Client: The target is a DUF3848 domain-containing protein from Ruthenibacterium, possibly just one domain of it: MNNTERLIGKMNDELAAFVAGLERLPVQDVIEKAGEIAVKTDMALLVEEAFLGPKETKALLAMHTPLEYLYQEYLLSTPI

The starting design is a 77-residue minibinder: MKTKEEKLLEILEQLLDRAEELEESDSDDEEDILEIVIIKVLILVLFYMLKRNGEGGGIDERSIDLMERYKKRRRRR

Predicted structure:
Amino acid sequence: MNNTERLIGKMNDELAAFVAGLERLPVQDVIEKAGEIAVKTDMALLVEEAFLGPKETKALLAMHTPLEYLYQEYLLSTPI
Amino acid sequence: MKTKEEKLLEILEQLLDRAEELEESDSDDEEDILEIVIIKVLILVLFYMLKRNGEGGGIDERSIDLMERYKKRRRRR
């Protein structure tokens, strides 16, 4: 597997763990996370289409939680 | 007053401008590499949001121009 495929798998596994964690939350908290779920789902789907270079792919792959990192940066960059 | 779509297009343009600066520097610094990663992913996420929210005749002309700028950067790699 190349590093791009490894990254996609890692981000999909991270999304699955995040979603599984929602099962322990009250319904009100899950509703508040609806935007986060949608954005993280989009990010996991779109990372392949971003055409990351080898250094970029390695940098994300080295993180423990690359999907969470990207989401936090999205929040900082999009004030909507 | 700016619409949500106009705000998103401004953010997209700023992200493209910044990405072009960073790629011209060709830095090996981890922070610069990560900034490029963030920008590339954010551009696609924001385009997807515009596509979902703007179907039915939004700001198509400007979004087409920004997508062409993004595609030109891809080919230079």

What does the site look like?

Consultant: It is a largely helical surface, with hydrophobic residues such as M43, L46, L60 and L70 alongside charged D42, K55 and E56. The binder's second helix makes most of the contacts, while its first reaches target P79 and I80 and its third meets target A50 and F51. All the complexes here are models, and the binding outcomes are predicted from them rather than measured.

Client: What does L34N, in the second helix, do?

Consultant: Predicted affinity decreases. L34 rests against target A59 and M63, and polar asparagine is probably a poor substitute on that hydrophobic patch. The variant has no reliable modeled pose, so its contacts are unknown. The starting design remains the parent, the best design so far, on which each new variant is built.

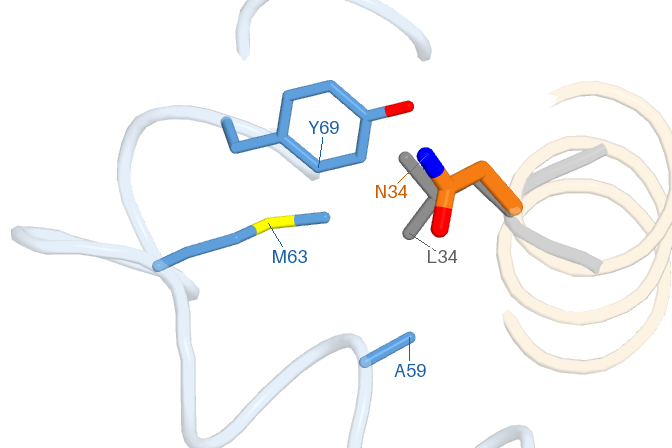
L34N beside target A59, M63 and Y69, with the old side chain gray, the new one orange and target residues blue. Throughout, dashed lines are the polar contacts of just the one model drawn; the discussion ignores those that don't recur across predictions.

Client: And V41I, further along that helix?

Consultant: Predicted affinity holds steady. Valine touches target L70, and isoleucine, one carbon larger, also reaches M43 and V47. The wider contact brings no evident benefit, so V41 stays.

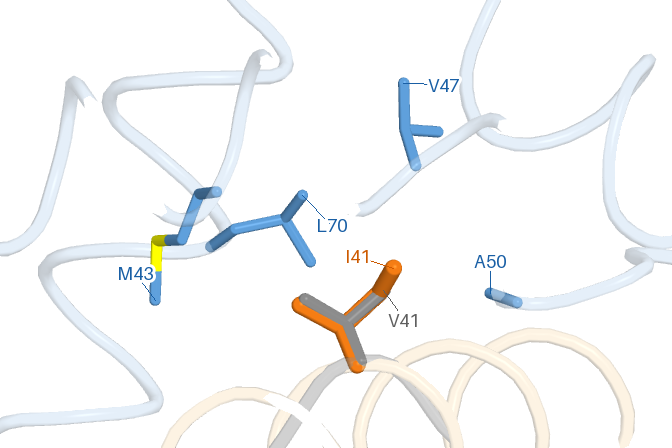
V41I with target M43, V47, A50 and L70.

Client: What about R77H, at the binder's C-terminus?

Consultant: There is little change in predicted affinity. Arginine only grazes target L52 and G53, and histidine makes no lasting contact, so there seems little to lose.

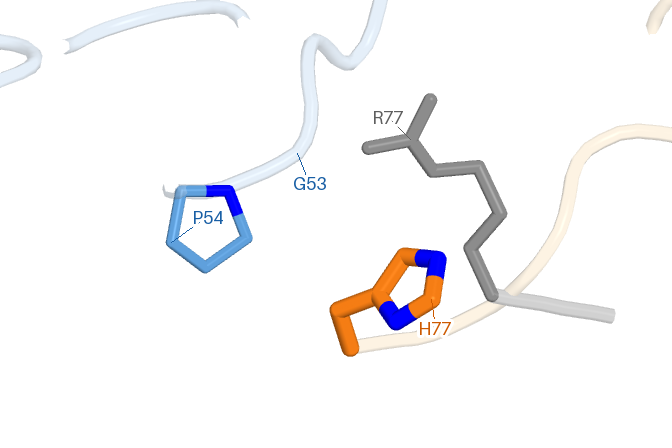
R77H near target G53 and P54, with the old binder laid onto the new pose.

Client: And reversing that charge with R77E?

Consultant: Predicted affinity is again similar. Glutamate brushes target F51, and binder Y70 loses its hydrogen bond to the backbone of target A50, at no apparent net cost.

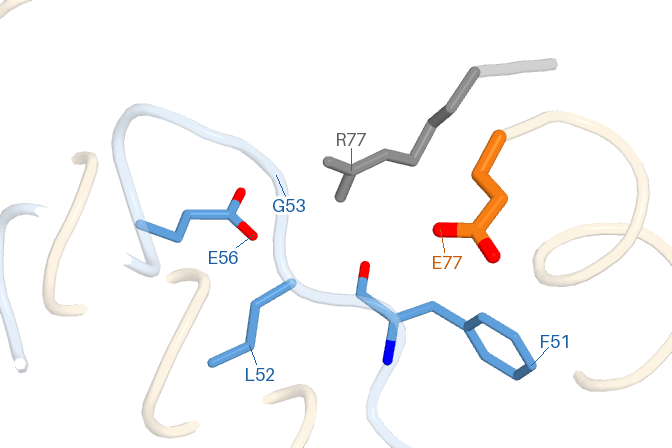
R77E near target F51, L52, G53 and E56.

Client: What about a hydrophobic residue there, R77V?

Consultant: That also leaves predicted affinity level. Valine only skims target F51, G53 and E56. This loop position appears too loosely engaged for its chemistry to matter much, and the parent keeps R77.

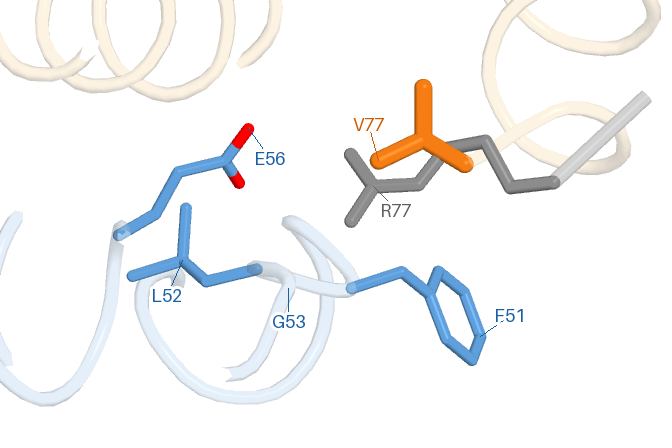
R77V near target F51, L52, G53 and E56.

Client: How does L44Y, in the second helix, fare?

Consultant: Predicted affinity hardly moves, so L44 stays. Tyrosine retains leucine's contacts with target L46, E49 and A50 and adds a hydrogen bond to the E49 backbone. Binder D26 gains a salt bridge to target K55, but binder L34 leaves target A59 and binder Y70 loses its backbone bond. The gains and losses may cancel.

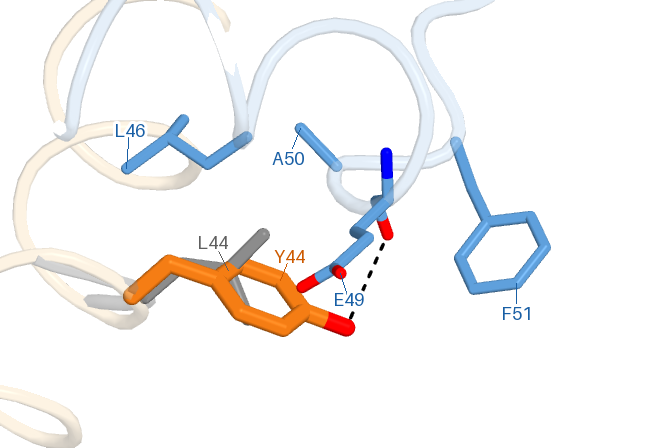
L44Y with target L46, E49, A50 and F51.

Client: What happens with V37A, in the same helix?

Consultant: Predicted affinity increases greatly, and this variant becomes the parent. Alanine touches target E56 and L60, just as valine does. The gains lie elsewhere: binder L34 now reaches target L60 and Y69, and binder I11 reaches target T78. A smaller side chain may let the helix settle more snugly, and alanine also favors helices more than beta-branched valine does.

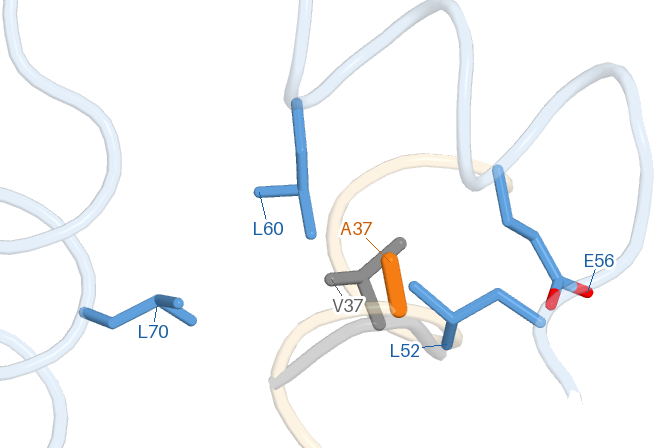
V37A with target L52, E56, L60 and L70.

Client: And its neighbor, I38A?

Consultant: Predicted affinity is about the same, and I38 remains. Isoleucine lies against target Y69, L70 and E73, whereas alanine keeps only E73. New contacts from binder V41 to target M43 and binder L42 to target E73 may compensate, although binder L34 loses target M63.

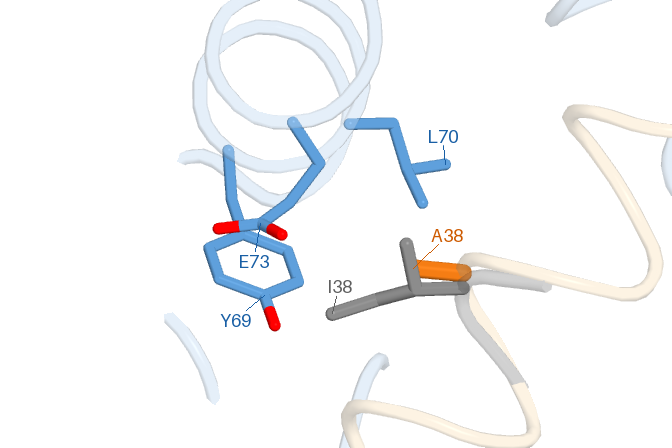
I38A with target Y69, L70 and E73.

Client: What about the other neighbor, I36V?

Consultant: It makes no real difference to predicted affinity. Either residue touches target E56, suggesting that isoleucine's extra carbon contributes little. The parent stands.

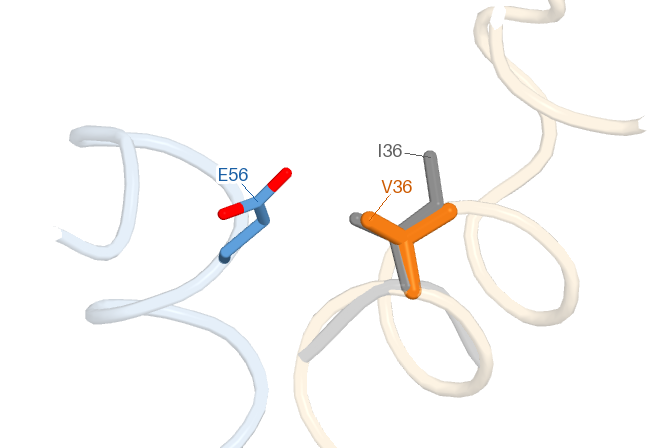
I36V beside target E56.

Client: What does K40R, in the middle of that helix, do?

Consultant: It increases predicted affinity and joins V37A in the parent. Lysine forms a salt bridge with target E56 and a hydrogen bond to the target's F51 backbone. Arginine gives these up, bonds to the target's A50 backbone and keeps contact with L52. Binder R73 takes over bonding to F51 as binder R74 leaves it, and binder L42 and L46 gain target E73 and Y74, respectively. Arginine's longer reach and broad hydrogen-bonding group may suit this stretch of backbone, though the shifts elsewhere could matter too.

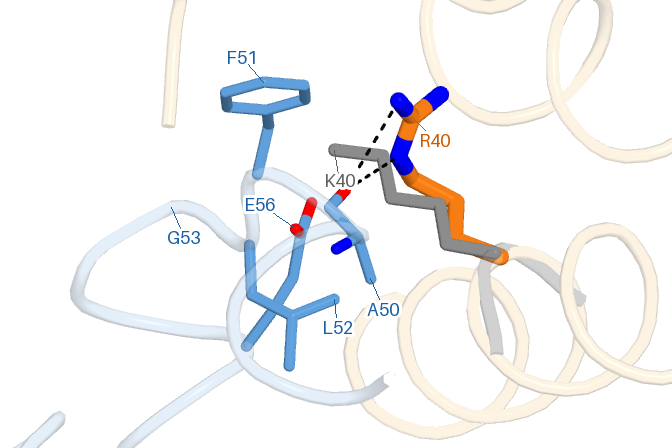
K40R with target A50, F51, L52, G53 and E56.

Client: Back at binder position 41, what about V41M?

Consultant: Predicted affinity decreases, so valine stays. Methionine extends beyond target L70 to M43 and V47, while binder I38 loses L70. Isoleucine reaches the same residues without penalty in the earlier parent, so methionine's length or flexibility may be the problem.

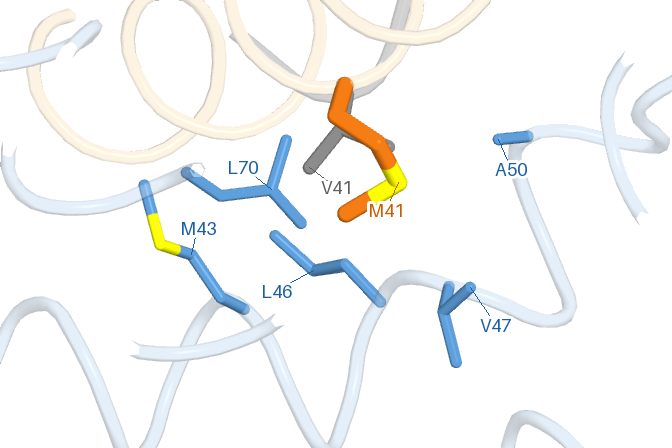
V41M with target M43, L46, V47, A50 and L70.

Client: And L42T, next door?

Consultant: Predicted affinity is essentially unchanged, and the edit is not kept. Leucine touches target E73 and Y74, threonine only Y74. Some packing elsewhere is lost, perhaps offset by binder V41 meeting target M43 and binder Y48 hydrogen-bonding to target E49.

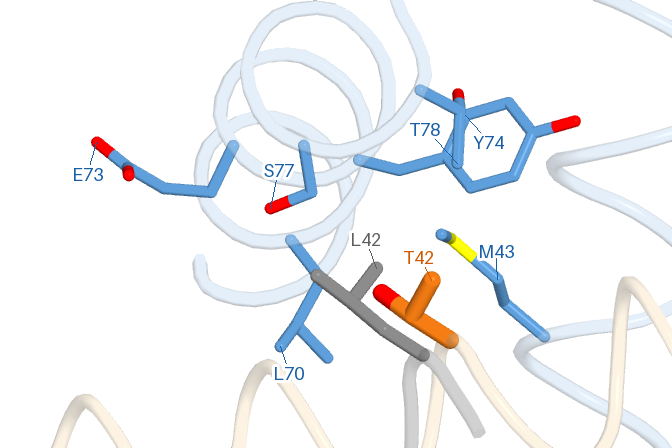
L42T with target residues including L70, E73 and Y74.

Client: What comes of V41M + R74E, spanning the second and third helices?

Consultant: The pair decreases predicted affinity and is dropped. M41 again adds target M43 and V47, and E74 touches target F51, where the parent's R74 has no stable contact. Binder L34 loses target A59 and L60. Since V41M alone is also unfavorable, it is the likelier cause.

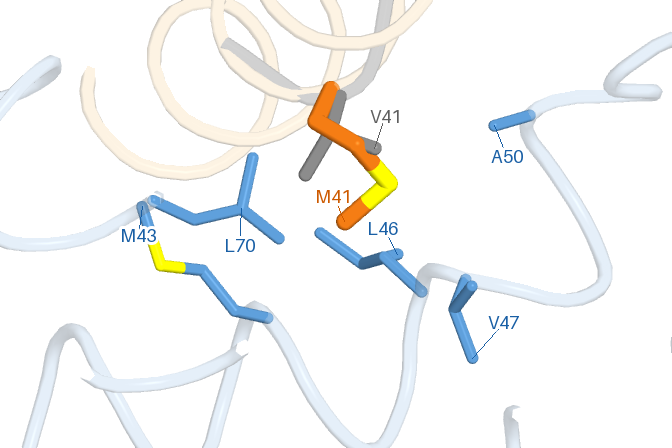
V41M, from V41M + R74E, with target M43, L46, V47, A50 and L70.

Client: And L44M + R74E?

Consultant: Predicted affinity increases, and both edits enter the parent. M44 keeps leucine's contacts with target L46, E49 and A50, while binder E74 and Y70 gain contact with target F51. Binder R40 trades its backbone bond for a salt bridge with target E56. Flexible methionine may fit its patch better, and glutamate may ease repulsion in the binder's arginine-rich tail, but neither edit appears alone, so neither can take the credit.

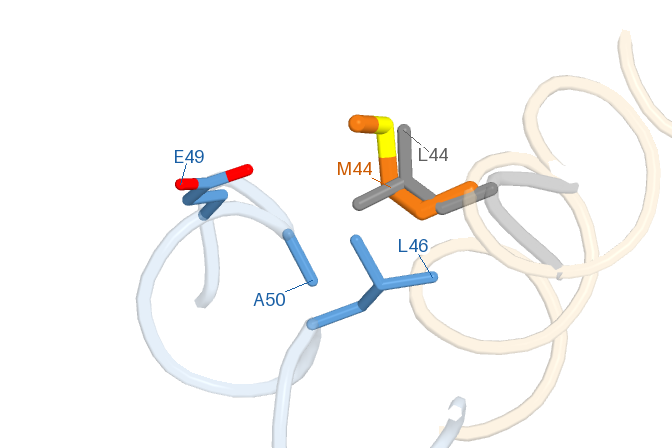
L44M, from L44M + R74E, with target L46, E49 and A50.

Client: How about I33Y, early in the second helix?

Consultant: Here predicted affinity decreases, so I33 is retained. Both residues lie against target K55 and E56, and binder L34 even regains target A59 and L60. The contacts do not explain the decrease.

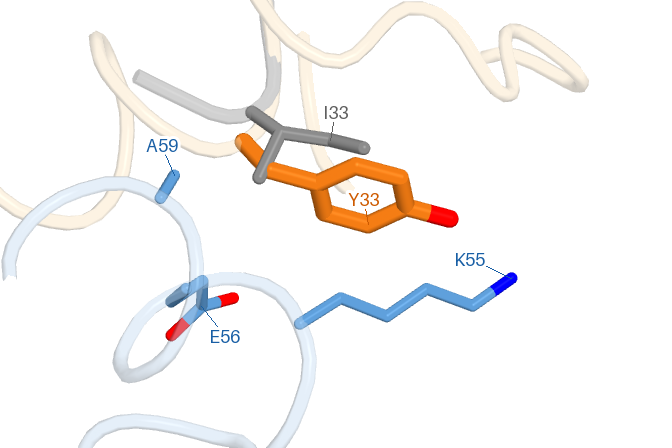
I33Y with target K55, E56 and A59.

Client: What does M67E, in the third helix, change?

Consultant: Predicted affinity stays put, as does the parent. Neither side chain has a consistent target contact, which probably explains why the new charge is tolerated.

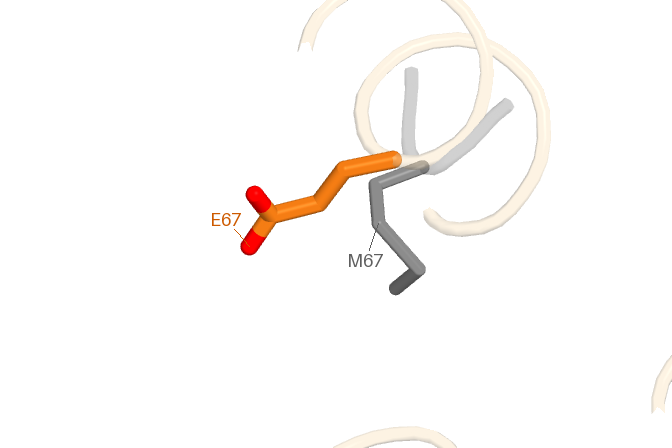
M67E, with no target residue close enough to draw.

Client: And K7Q, in the first helix?

Consultant: Predicted affinity is comparable, and K7 stays. Lysine and glutamine both touch target I80, so that contact does not appear to need a positive charge.

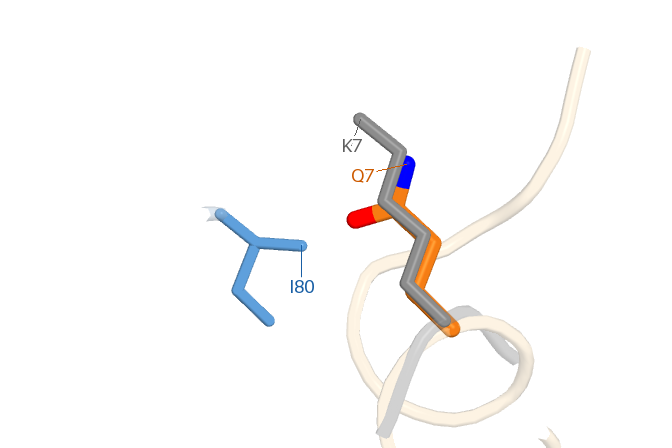
K7Q beside target I80.

Client: What about E31G, near the start of the second helix?

Consultant: No clear shift in predicted affinity follows, and the parent is unchanged. Neither residue engages the target steadily. Glycine can destabilize a helix, but no such cost shows here.

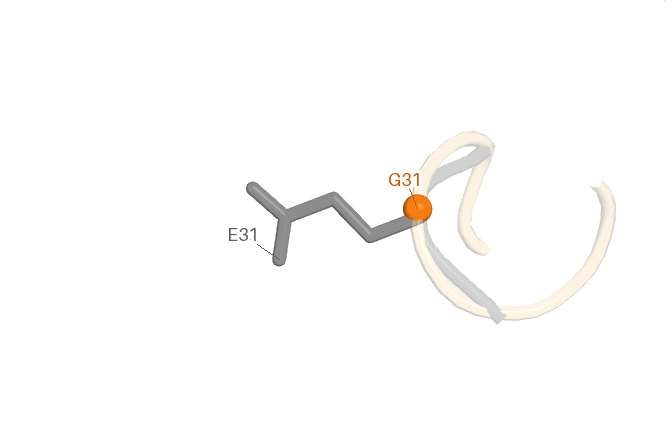
E31G, with no target residue close enough to draw.

Client: Which design is best overall?

Consultant: The one carrying V37A + K40R + L44M + R74E: MKTKEEKLLEILEQLLDRAEELEESDSDDEEDILEIAIIRVLIMVLFYMLKRNGEGGGIDERSIDLMERYKKRERRR

Its predicted affinity is far higher than the starting design's, and its interface is modeled with confidence.

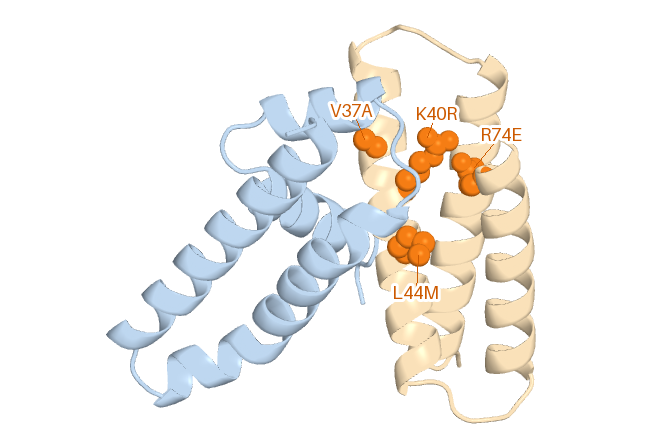
The final complex, with the target pale blue, the binder pale orange and the side chains of V37A + K40R + L44M + R74E as orange spheres.

Client: So what does this target want from a binder?

Consultant: The predictions favor a largely hydrophobic helix, with binder L34, I38, V41, L42 and V45 covering target M63, Y69, L70, Y74 and M43. Salt bridges flank it, from binder D28 to target K55 and from binder R52 to target D42, while the outer helices cover target I80 and F51.

Along the binder, the strongest preference is for small alanine at 37. Arginine is favored over lysine at 40, near target E56, and methionine at 44 with glutamate at 74 is favored as a pair. The predictions argue against polar asparagine at 34, long methionine at 41 and bulky tyrosine at 33, and are indifferent to the substitutions at 7, 31, 36, 38, 42, 67 and 77. They appear to reward how well the whole helix fits more than how many target residues one side chain reaches.